The target is pectinesterase inhibitor 9 from Arabidopsis thaliana, a member of a family of plant proteins that regulate pectin-modifying enzymes. The site is a helical surface on which two tryptophans lie among polar and charged side chains, and the binder is a nanobody (VHH) of 124 residues.

Target sequence: TPNRSESDQFIVSSCQTTQYPSLCVHTLSAYATKIRHNNDQDLAQTALIISLARAKSVTIFVAKLTKETPKFKRREYLAIKDCIEVLGNSVDRLAQSVKELARAGHAVASEDFMWKMSNVQTWVSAALTDETTCLDGFSERAMGGKVKRLIRYKVVHVAQVTSNALALVNQFAEKRSVKFP

Starting nanobody: EVQLVESGGGLVKPGGSLRLSCAASGFSRDPEVRAWFRQAPGKEREFVSAININGATAYADSVKGRFTISRDNAKNSLYLQMNSLRAEDTAVYYCAADEGVVVGPRDPDSWDYWGQGTLVTVSS

Computed backbone of the complex, before any changes:
Amino acid sequence: TPNRSESDQFIVSSCQTTQYPSLCVHTLSAYATKIRHNNDQDLAQTALIISLARAKSVTIFVAKLTKETPKFKRREYLAIKDCIEVLGNSVDRLAQSVKELARAGHAVASEDFMWKMSNVQTWVSAALTDETTCLDGFSERAMGGKVKRLIRYKVVHVAQVTSNALALVNQFAEKRSVKFP
Amino acid sequence: EVQLVESGGGLVKPGGSLRLSCAASGFSRDPEVRAWFRQAPGKEREFVSAININGATAYADSVKGRFTISRDNAKNSLYLQMNSLRAEDTAVYYCAADEGVVVGPRDPDSWDYWGQGTLVTVSS
């Protein structure tokens, strides 16, 4: 079991490179016992798993909310429908990235590692774009009320978590690529 | 209509060089991942090389150091520079593409789009 103090220090220092360092520390510290000291793969893997879980949670939330809300204006309904679709794409891409990152950790050859990490970077970047597309859809539409604020709040959170995960993936790819002969 | 068209094949002596080209057209957006495969008579189609949008590459062990894959995104073209050619390189060379990420680039079943092939013969 990793030393808690060493894992916390590793998380704090690694999170300095992310766009949302305080959020990075907060979300990852709950999993400090699963992150071995100086193990950049554990860090990136955990960050991706958290991002996936949050994206799934938001997708389920938005779907339930649309089902339980008696009326939406046409513009509101279309924005929500578009958002559900792009969040679904984000979930699919994050799920694939979690699997590919795990496979990259077992790569023996530098070319294989670099190919797999490039795939992870592509999927996570696309997932982030999906999440921000949902946010942009709400900004461009005259959506008001509690529903808009709640959906926006949750999606912003997922986008920030995904952004941090991408930064940690990039850090892992950079550090590991230097270690190959 | 999506098309991949290979060119540059021909007859060459052992130790010689050839440069293969593959032009892509008809895609709604430029394919992100490209590859070369080859098929010798009586053999299964085998992986040669792949390149993705970020510039990461993969090569079959049998061609490493002799073949170089590259792409020109402005021309939507893929290239294979083949040096130090050997008789065992004789095959029909196929270009492949995918619009998304390819997990198993060495597996022909991972690729959605294929060209018609160009013949490379390495013979004295």

Residues are numbered sequentially along each chain, without an antibody numbering scheme. Nothing here is measured: both the structures and the effects on binding are computational predictions.

On the target, the site comprises E100, R103, E111, D112, M114, W115, K116, S118, N119, T122 and W123. In the starting model, target W115 is surrounded by binder residues from all three loops: V33 of CDR1, A50, N52 and A56 of CDR2, and P105 of CDR3. Binder N52 and N54 hydrogen-bond to target S118, and N54 also reaches target T122. Binder residues 101 to 103 run past target N119 and W123, while binder Y59 and K64 engage target E111. Each variant is made from the best design so far, called the incumbent, and is compared with it.

## Variant 1: A56→V and V103→S

Together, A56→V in CDR2 and V103→S in CDR3 are expected to help. Alanine 56 touches only target W115, whereas the larger valine also reaches M114 and S118. Position 103 gives up packing against target W123 and gains a hydrogen bond to target E100, whose carboxylate is a natural partner for a hydroxyl. Binder N54 loses its bond to the backbone of target S118.

Either mutation could account for the gain. Both are carried forward.

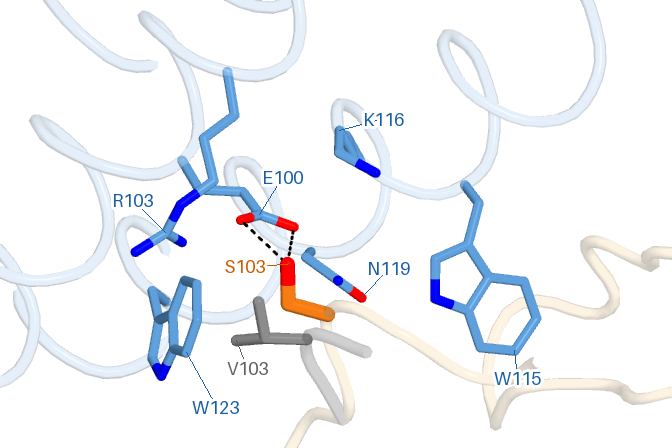
V103→S near target E100, K116 and W123, with the old side chain in gray, the new one in orange and target residues in blue. Throughout, dashed lines are the polar contacts of just the one model drawn; only those that persist from model to model count as bonds in the text.

## Variant 2: V33→W and Y59→K

Combining V33→W in CDR1 with Y59→K in CDR2 is expected to hurt badly. In the incumbent, V33 rests against target W115 and the backbone of Y59 hydrogen-bonds to target E111. The variant cannot be placed on the target with confidence. A bulky indole may crowd the space around W115, although this pair alone cannot assign the blame. Neither mutation is kept.

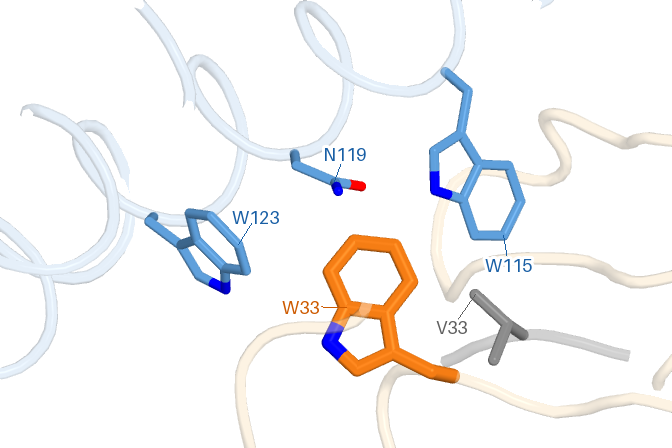
V33→W beside target W115, N119 and W123.

## Variant 3: Y59→S and V102→F

Y59→S in CDR2 comes with V102→F in CDR3, and the pair is expected to hurt severely. Both original residues bond through their backbones, Y59 to target E111 and V102 to target W115 and N119. Such bonds can survive a substitution, but only if the new side chain lets the loop stay in place. No reliable bound structure emerges here, so the cause remains open and the incumbent stands.

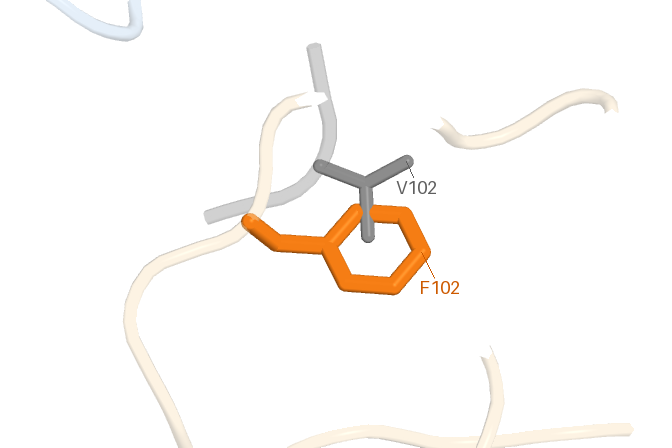
V102→F, with no target residue near enough to be drawn.

## Variant 4: S103→T

On its own, S103→T in CDR3 is expected to hurt. Serine hydrogen-bonds to target E100, while threonine merely lies against it. A salt bridge between binder R106 and target E111 also disappears. Threonine still has a hydroxyl, but its extra methyl may make that group harder to aim at the carboxylate. Serine stays.

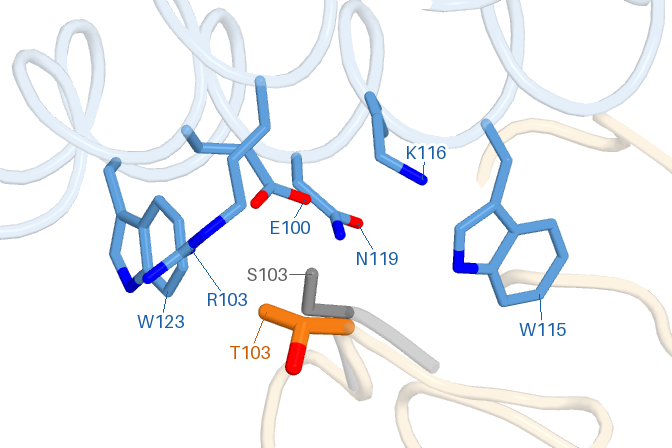
S103→T among target E100, R103, K116 and W123.

## Variant 5: V56→L and Y59→K

Two CDR2 mutations, V56→L and Y59→K, are jointly expected to hurt. Valine 56 contacts target M114, W115 and S118, but leucine retains only M114. Lysine 59 preserves the backbone bond to target E111. Elsewhere, binder S103 gains a contact with target R103 and a backbone bond to target K116.

The poorer packing at 56 is a plausible cause, since a longer side chain need not fit where a compact one does. The variant is discarded.

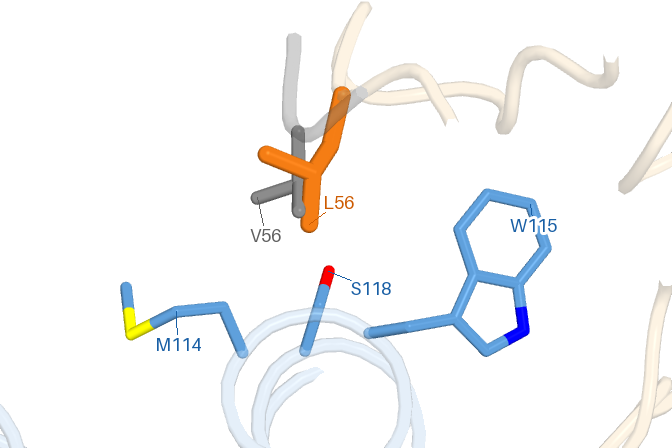
V56→L next to target M114, W115 and S118.

## Variant 6: V102→P

The CDR3 mutation V102→P is expected to hurt greatly. Valine 102 makes backbone hydrogen bonds to target W115 and N119, and with proline there is no trustworthy model of the complex. Proline lacks an amide hydrogen and restricts backbone angles, so it probably removes a donor, distorts the loop, or both. Valine is retained.

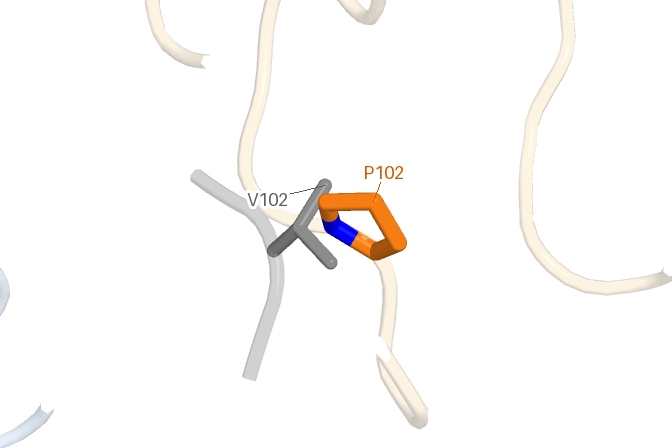
V102→P with the two binders superimposed and no target residue within drawing range.

## Variant 7: N52→W

N52→W in CDR2 is expected to hurt by a wide margin. The asparagine does two jobs, lying against target W115 and hydrogen-bonding to target S118. With tryptophan, the binder's position becomes uncertain. The large ring probably cannot fit the same space or reproduce the geometry of the amide's bond. The incumbent is unchanged.

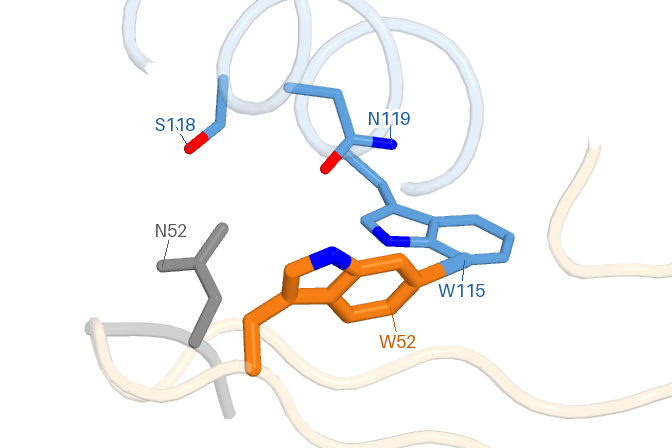
N52→W alongside target W115, S118 and N119.

## Variant 8: V33→A and V101→L

Pairing V33→A in CDR1 with V101→L in CDR3 is expected to help. Although smaller, alanine 33 still touches target W115. Leucine 101 keeps the contacts with target N119 and W123 and exchanges T122 for E100. In addition, binder V102 now leans on target W115, and the backbone of binder S103 bonds to target K116.

These gains suggest that CDR3 settles more closely onto the site, whether through extra room at 33 or extra reach at 101. Both mutations enter the incumbent.

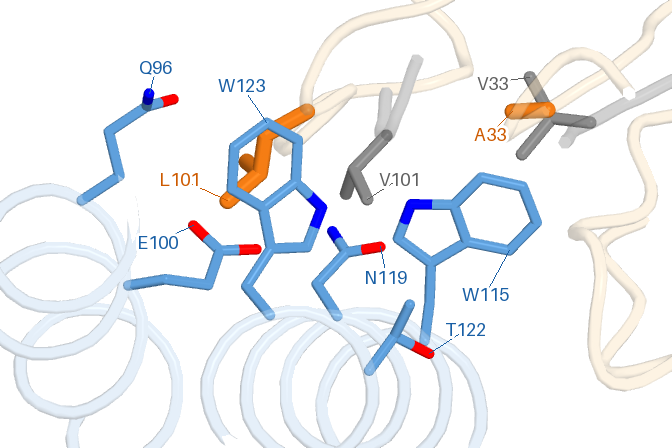
V101→L and V33→A with target E100, W115, N119, T122 and W123.

## Variant 9: A58→Q

A58→Q in CDR2 is expected to help slightly. Alanine contacts only target E111, whereas glutamine is long enough to lie against both E111 and W115. Binder V102 loses its packing on that tryptophan, and this exchange may explain why the benefit is small. Glutamine is carried forward.

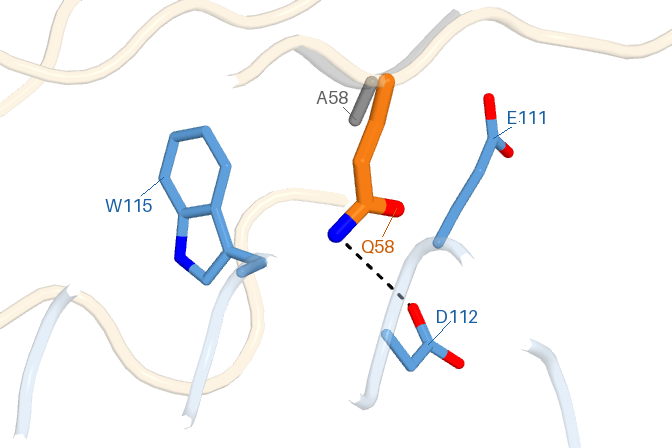
A58→Q near target E111, D112 and W115.

## Variant 10: S28→T and E99→P

S28→T in CDR1 and E99→P in CDR3 are expected to make little difference. Neither position has a persistent contact with the target, before or after. Proline thus appears tolerable at binder position 99, unlike at 102, where the backbone itself bonds to the target. With nothing gained, neither mutation is adopted.

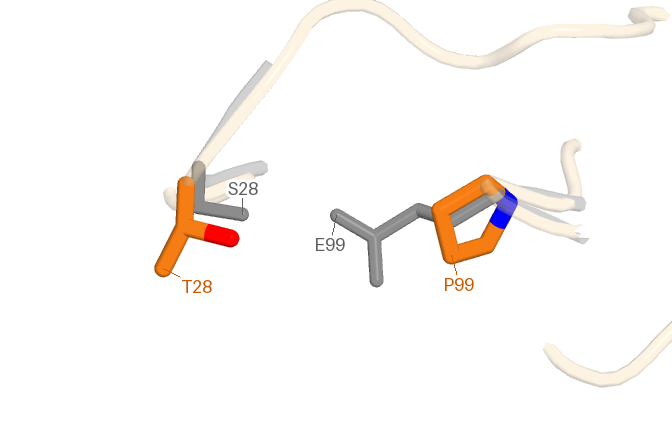
E99→P and S28→T, with no target residue close enough to show.

## Variant 11: L101→V and S103→T

Within CDR3, the reversion L101→V combined with S103→T is expected to be roughly neutral. Valine 101 touches target T122 instead of E100 and keeps N119 and W123. Threonine 103 rests against target E100 and W123, giving up serine's hydrogen bonds to target E100 and K116 and its contact with target R103.

The packing on W123, absent in variant 4, may compensate for the lost bonds, but the other sequence differences prevent a clean comparison. The incumbent keeps L101 and S103.

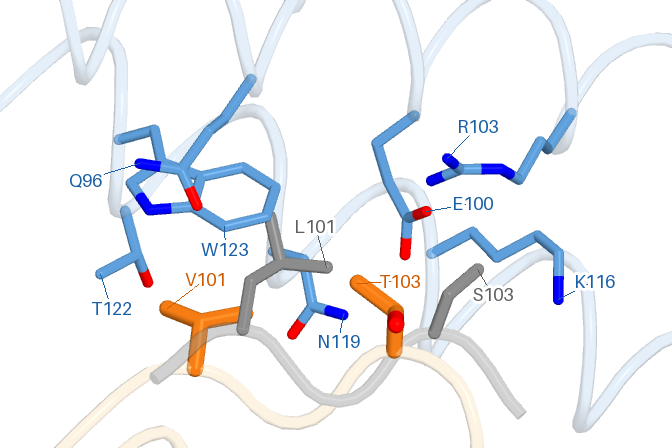
S103→T and L101→V amid target E100, K116, N119, T122 and W123.

## Variant 12: S103→A

S103→A in CDR3 is expected to hurt substantially. The bonds to target E100 and K116 vanish, and alanine only grazes the surrounding residues. Binder L101 shifts from target E100 to T122, and binder V56 loses target S118.

This mutation removes a single hydroxyl, which points to that group as an important anchor. Alanine also seems too small to substitute packing for it, as threonine may do. Serine remains.

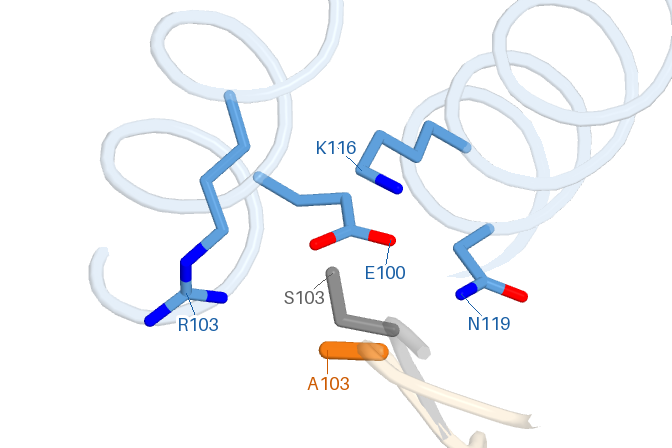
S103→A facing target E100, R103, K116 and N119.

## Variant 13: E32→K

The charge reversal E32→K in CDR1 is expected to help a little. Glutamate only brushes target T122 and W123, and lysine has no lasting target contact. Binder L101 trades target E100 for T122, while binder A33 and V56 lose their contacts with target W115 and S118, respectively.

These contacts do not explain the gain, though a longer-range electrostatic effect is possible. The variant becomes the incumbent.

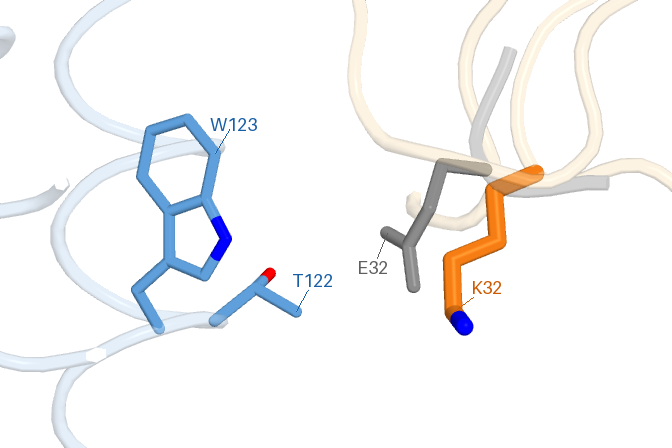
E32→K shown with target T122 and W123.

## Variant 14: Y59→K

Made alone, Y59→K in CDR2 is expected neither to help nor to hurt appreciably. The bond to target E111 persists, as it comes from the backbone. Binder V56 exchanges target M114 for S118, and framework residue K64 loses its salt bridge to target E111.

This tolerance suggests that V33→W and V56→L are the damaging mutations in variants 2 and 5, although the background has since changed. Tyrosine stays.

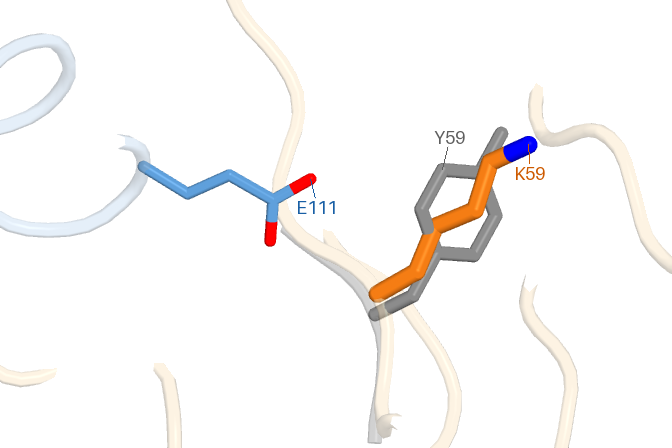
Y59→K beside target E111.

## Variant 15: Q58→N

Shortening a CDR2 side chain with Q58→N is expected to leave binding about the same. Glutamine lies against target E111 and W115, while asparagine scarcely reaches them or target D112. The salt bridge from binder R106 to target E111 is also lost. These contacts appear to contribute modestly, consistent with the small effect of introducing Q58, which is retained.

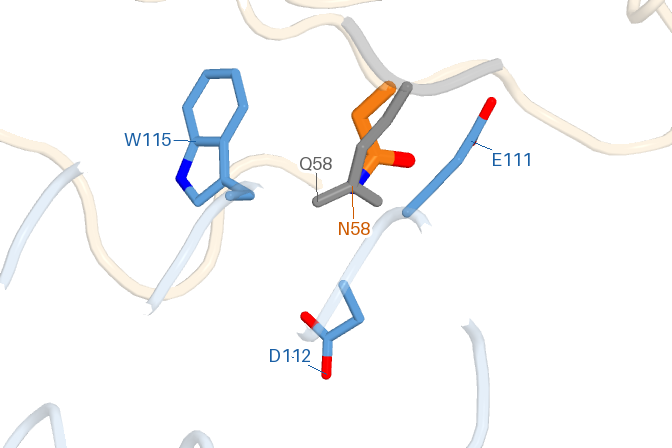
Q58→N with target E111, D112 and W115.

## Variant 16: A50→E

A50→E in CDR2 is expected to hurt heavily. The alanine methyl sits directly against target W115, and the glutamate variant has no dependable binding orientation. A likely reason is that this snug, nonpolar spot offers neither room for a longer side chain nor compensation for burying a charge. The mutation is dropped.

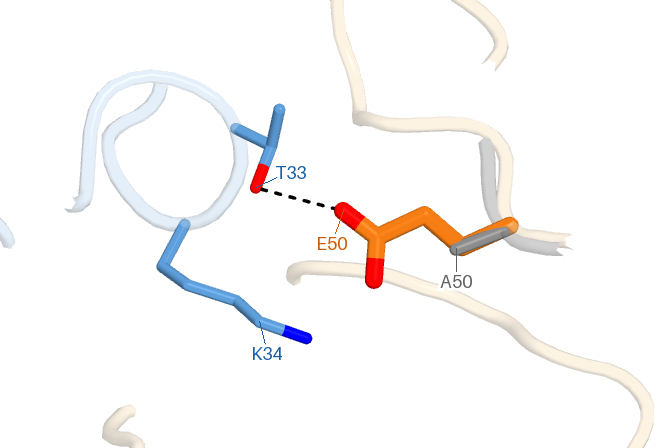
A50→E with the two binders superimposed and target T33 and K34 drawn.

## Variant 17: D107→E

D107→E in CDR3 is expected to have almost no effect. Neither acidic side chain holds a contact with the target. Elsewhere, binder R29 comes near the like-charged target R93, and binder Y59 loses its backbone bond to target E111. Both changes look unfavorable, yet they carry no clear predicted cost. The incumbent keeps aspartate.

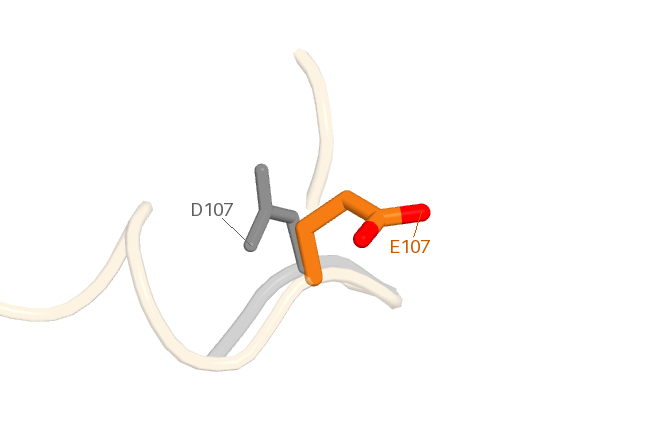
D107→E, with no target residue near enough to appear.

## Variant 18: Q58→M and S103→T

Q58→M in CDR2 and S103→T in CDR3 are expected to be neutral on balance. Methionine keeps the contacts with target E111 and W115 and adds D112. Threonine retains the backbone bond to target K116 but replaces the hydrogen bond to target E100 with packing on E100 and W123. Binder A33 regains target W115, and binder R106 forms a salt bridge with target D112.

As in variant 11, added contacts may offset the missing hydrogen bond, but the two mutations cannot be separated. Neither is kept.

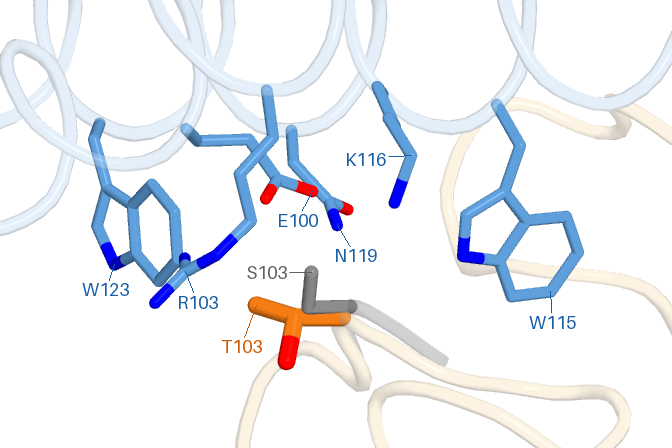
S103→T surrounded by target E100, R103, K116, N119 and W123.

## The final design and its interface

The best design is variant 13, which carries E32→K, V33→A, A56→V, A58→Q, V101→L and V103→S. It is predicted to bind far better than the starting nanobody, and its interface is modelled with confidence.

Final sequence: EVQLVESGGGLVKPGGSLRLSCAASGFSRDPKARAWFRQAPGKEREFVSAININGVTQYADSVKGRFTISRDNAKNSLYLQMNSLRAEDTAVYYCAADEGLVSGPRDPDSWDYWGQGTLVTVSS

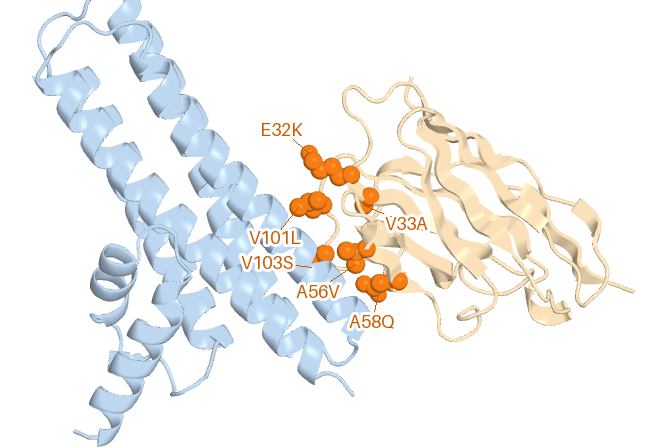
The whole final complex, with the target in pale blue, the binder in pale orange and side chains that differ from the start as orange spheres.

The predictions favor a close fit around target W115, supplied by binder A50, N52, V56, Q58 and P105. That means a small, uncharged residue at 50 and probably a compact hydrophobic one at 56. Asparagines at 52 and 54 suit the neighboring hydroxyls, with both bonding to target S118 and N54 also to target T122.

In CDR3, the favored arrangement is an aliphatic residue at 101 against target N119, T122 and W123, a backbone at 102 that can bond to target W115 and N119, and serine at 103 to engage target E100 and K116. Threonine at 103 at best breaks even, and only alongside other mutations. The links from binder Y59, K64 and R106 to target E111 seem more forgiving, since each is lost in a variant with no clear penalty.

The changes to avoid are glutamate at binder position 50, tryptophan at 52, proline at 102 and alanine at 103. Large aromatics at 33 and 102 are also suspect, though they appear only in paired mutations. Overall, the predictions favor modest side chains that fit around the target's tryptophans while preserving the hydrogen bonds beside them.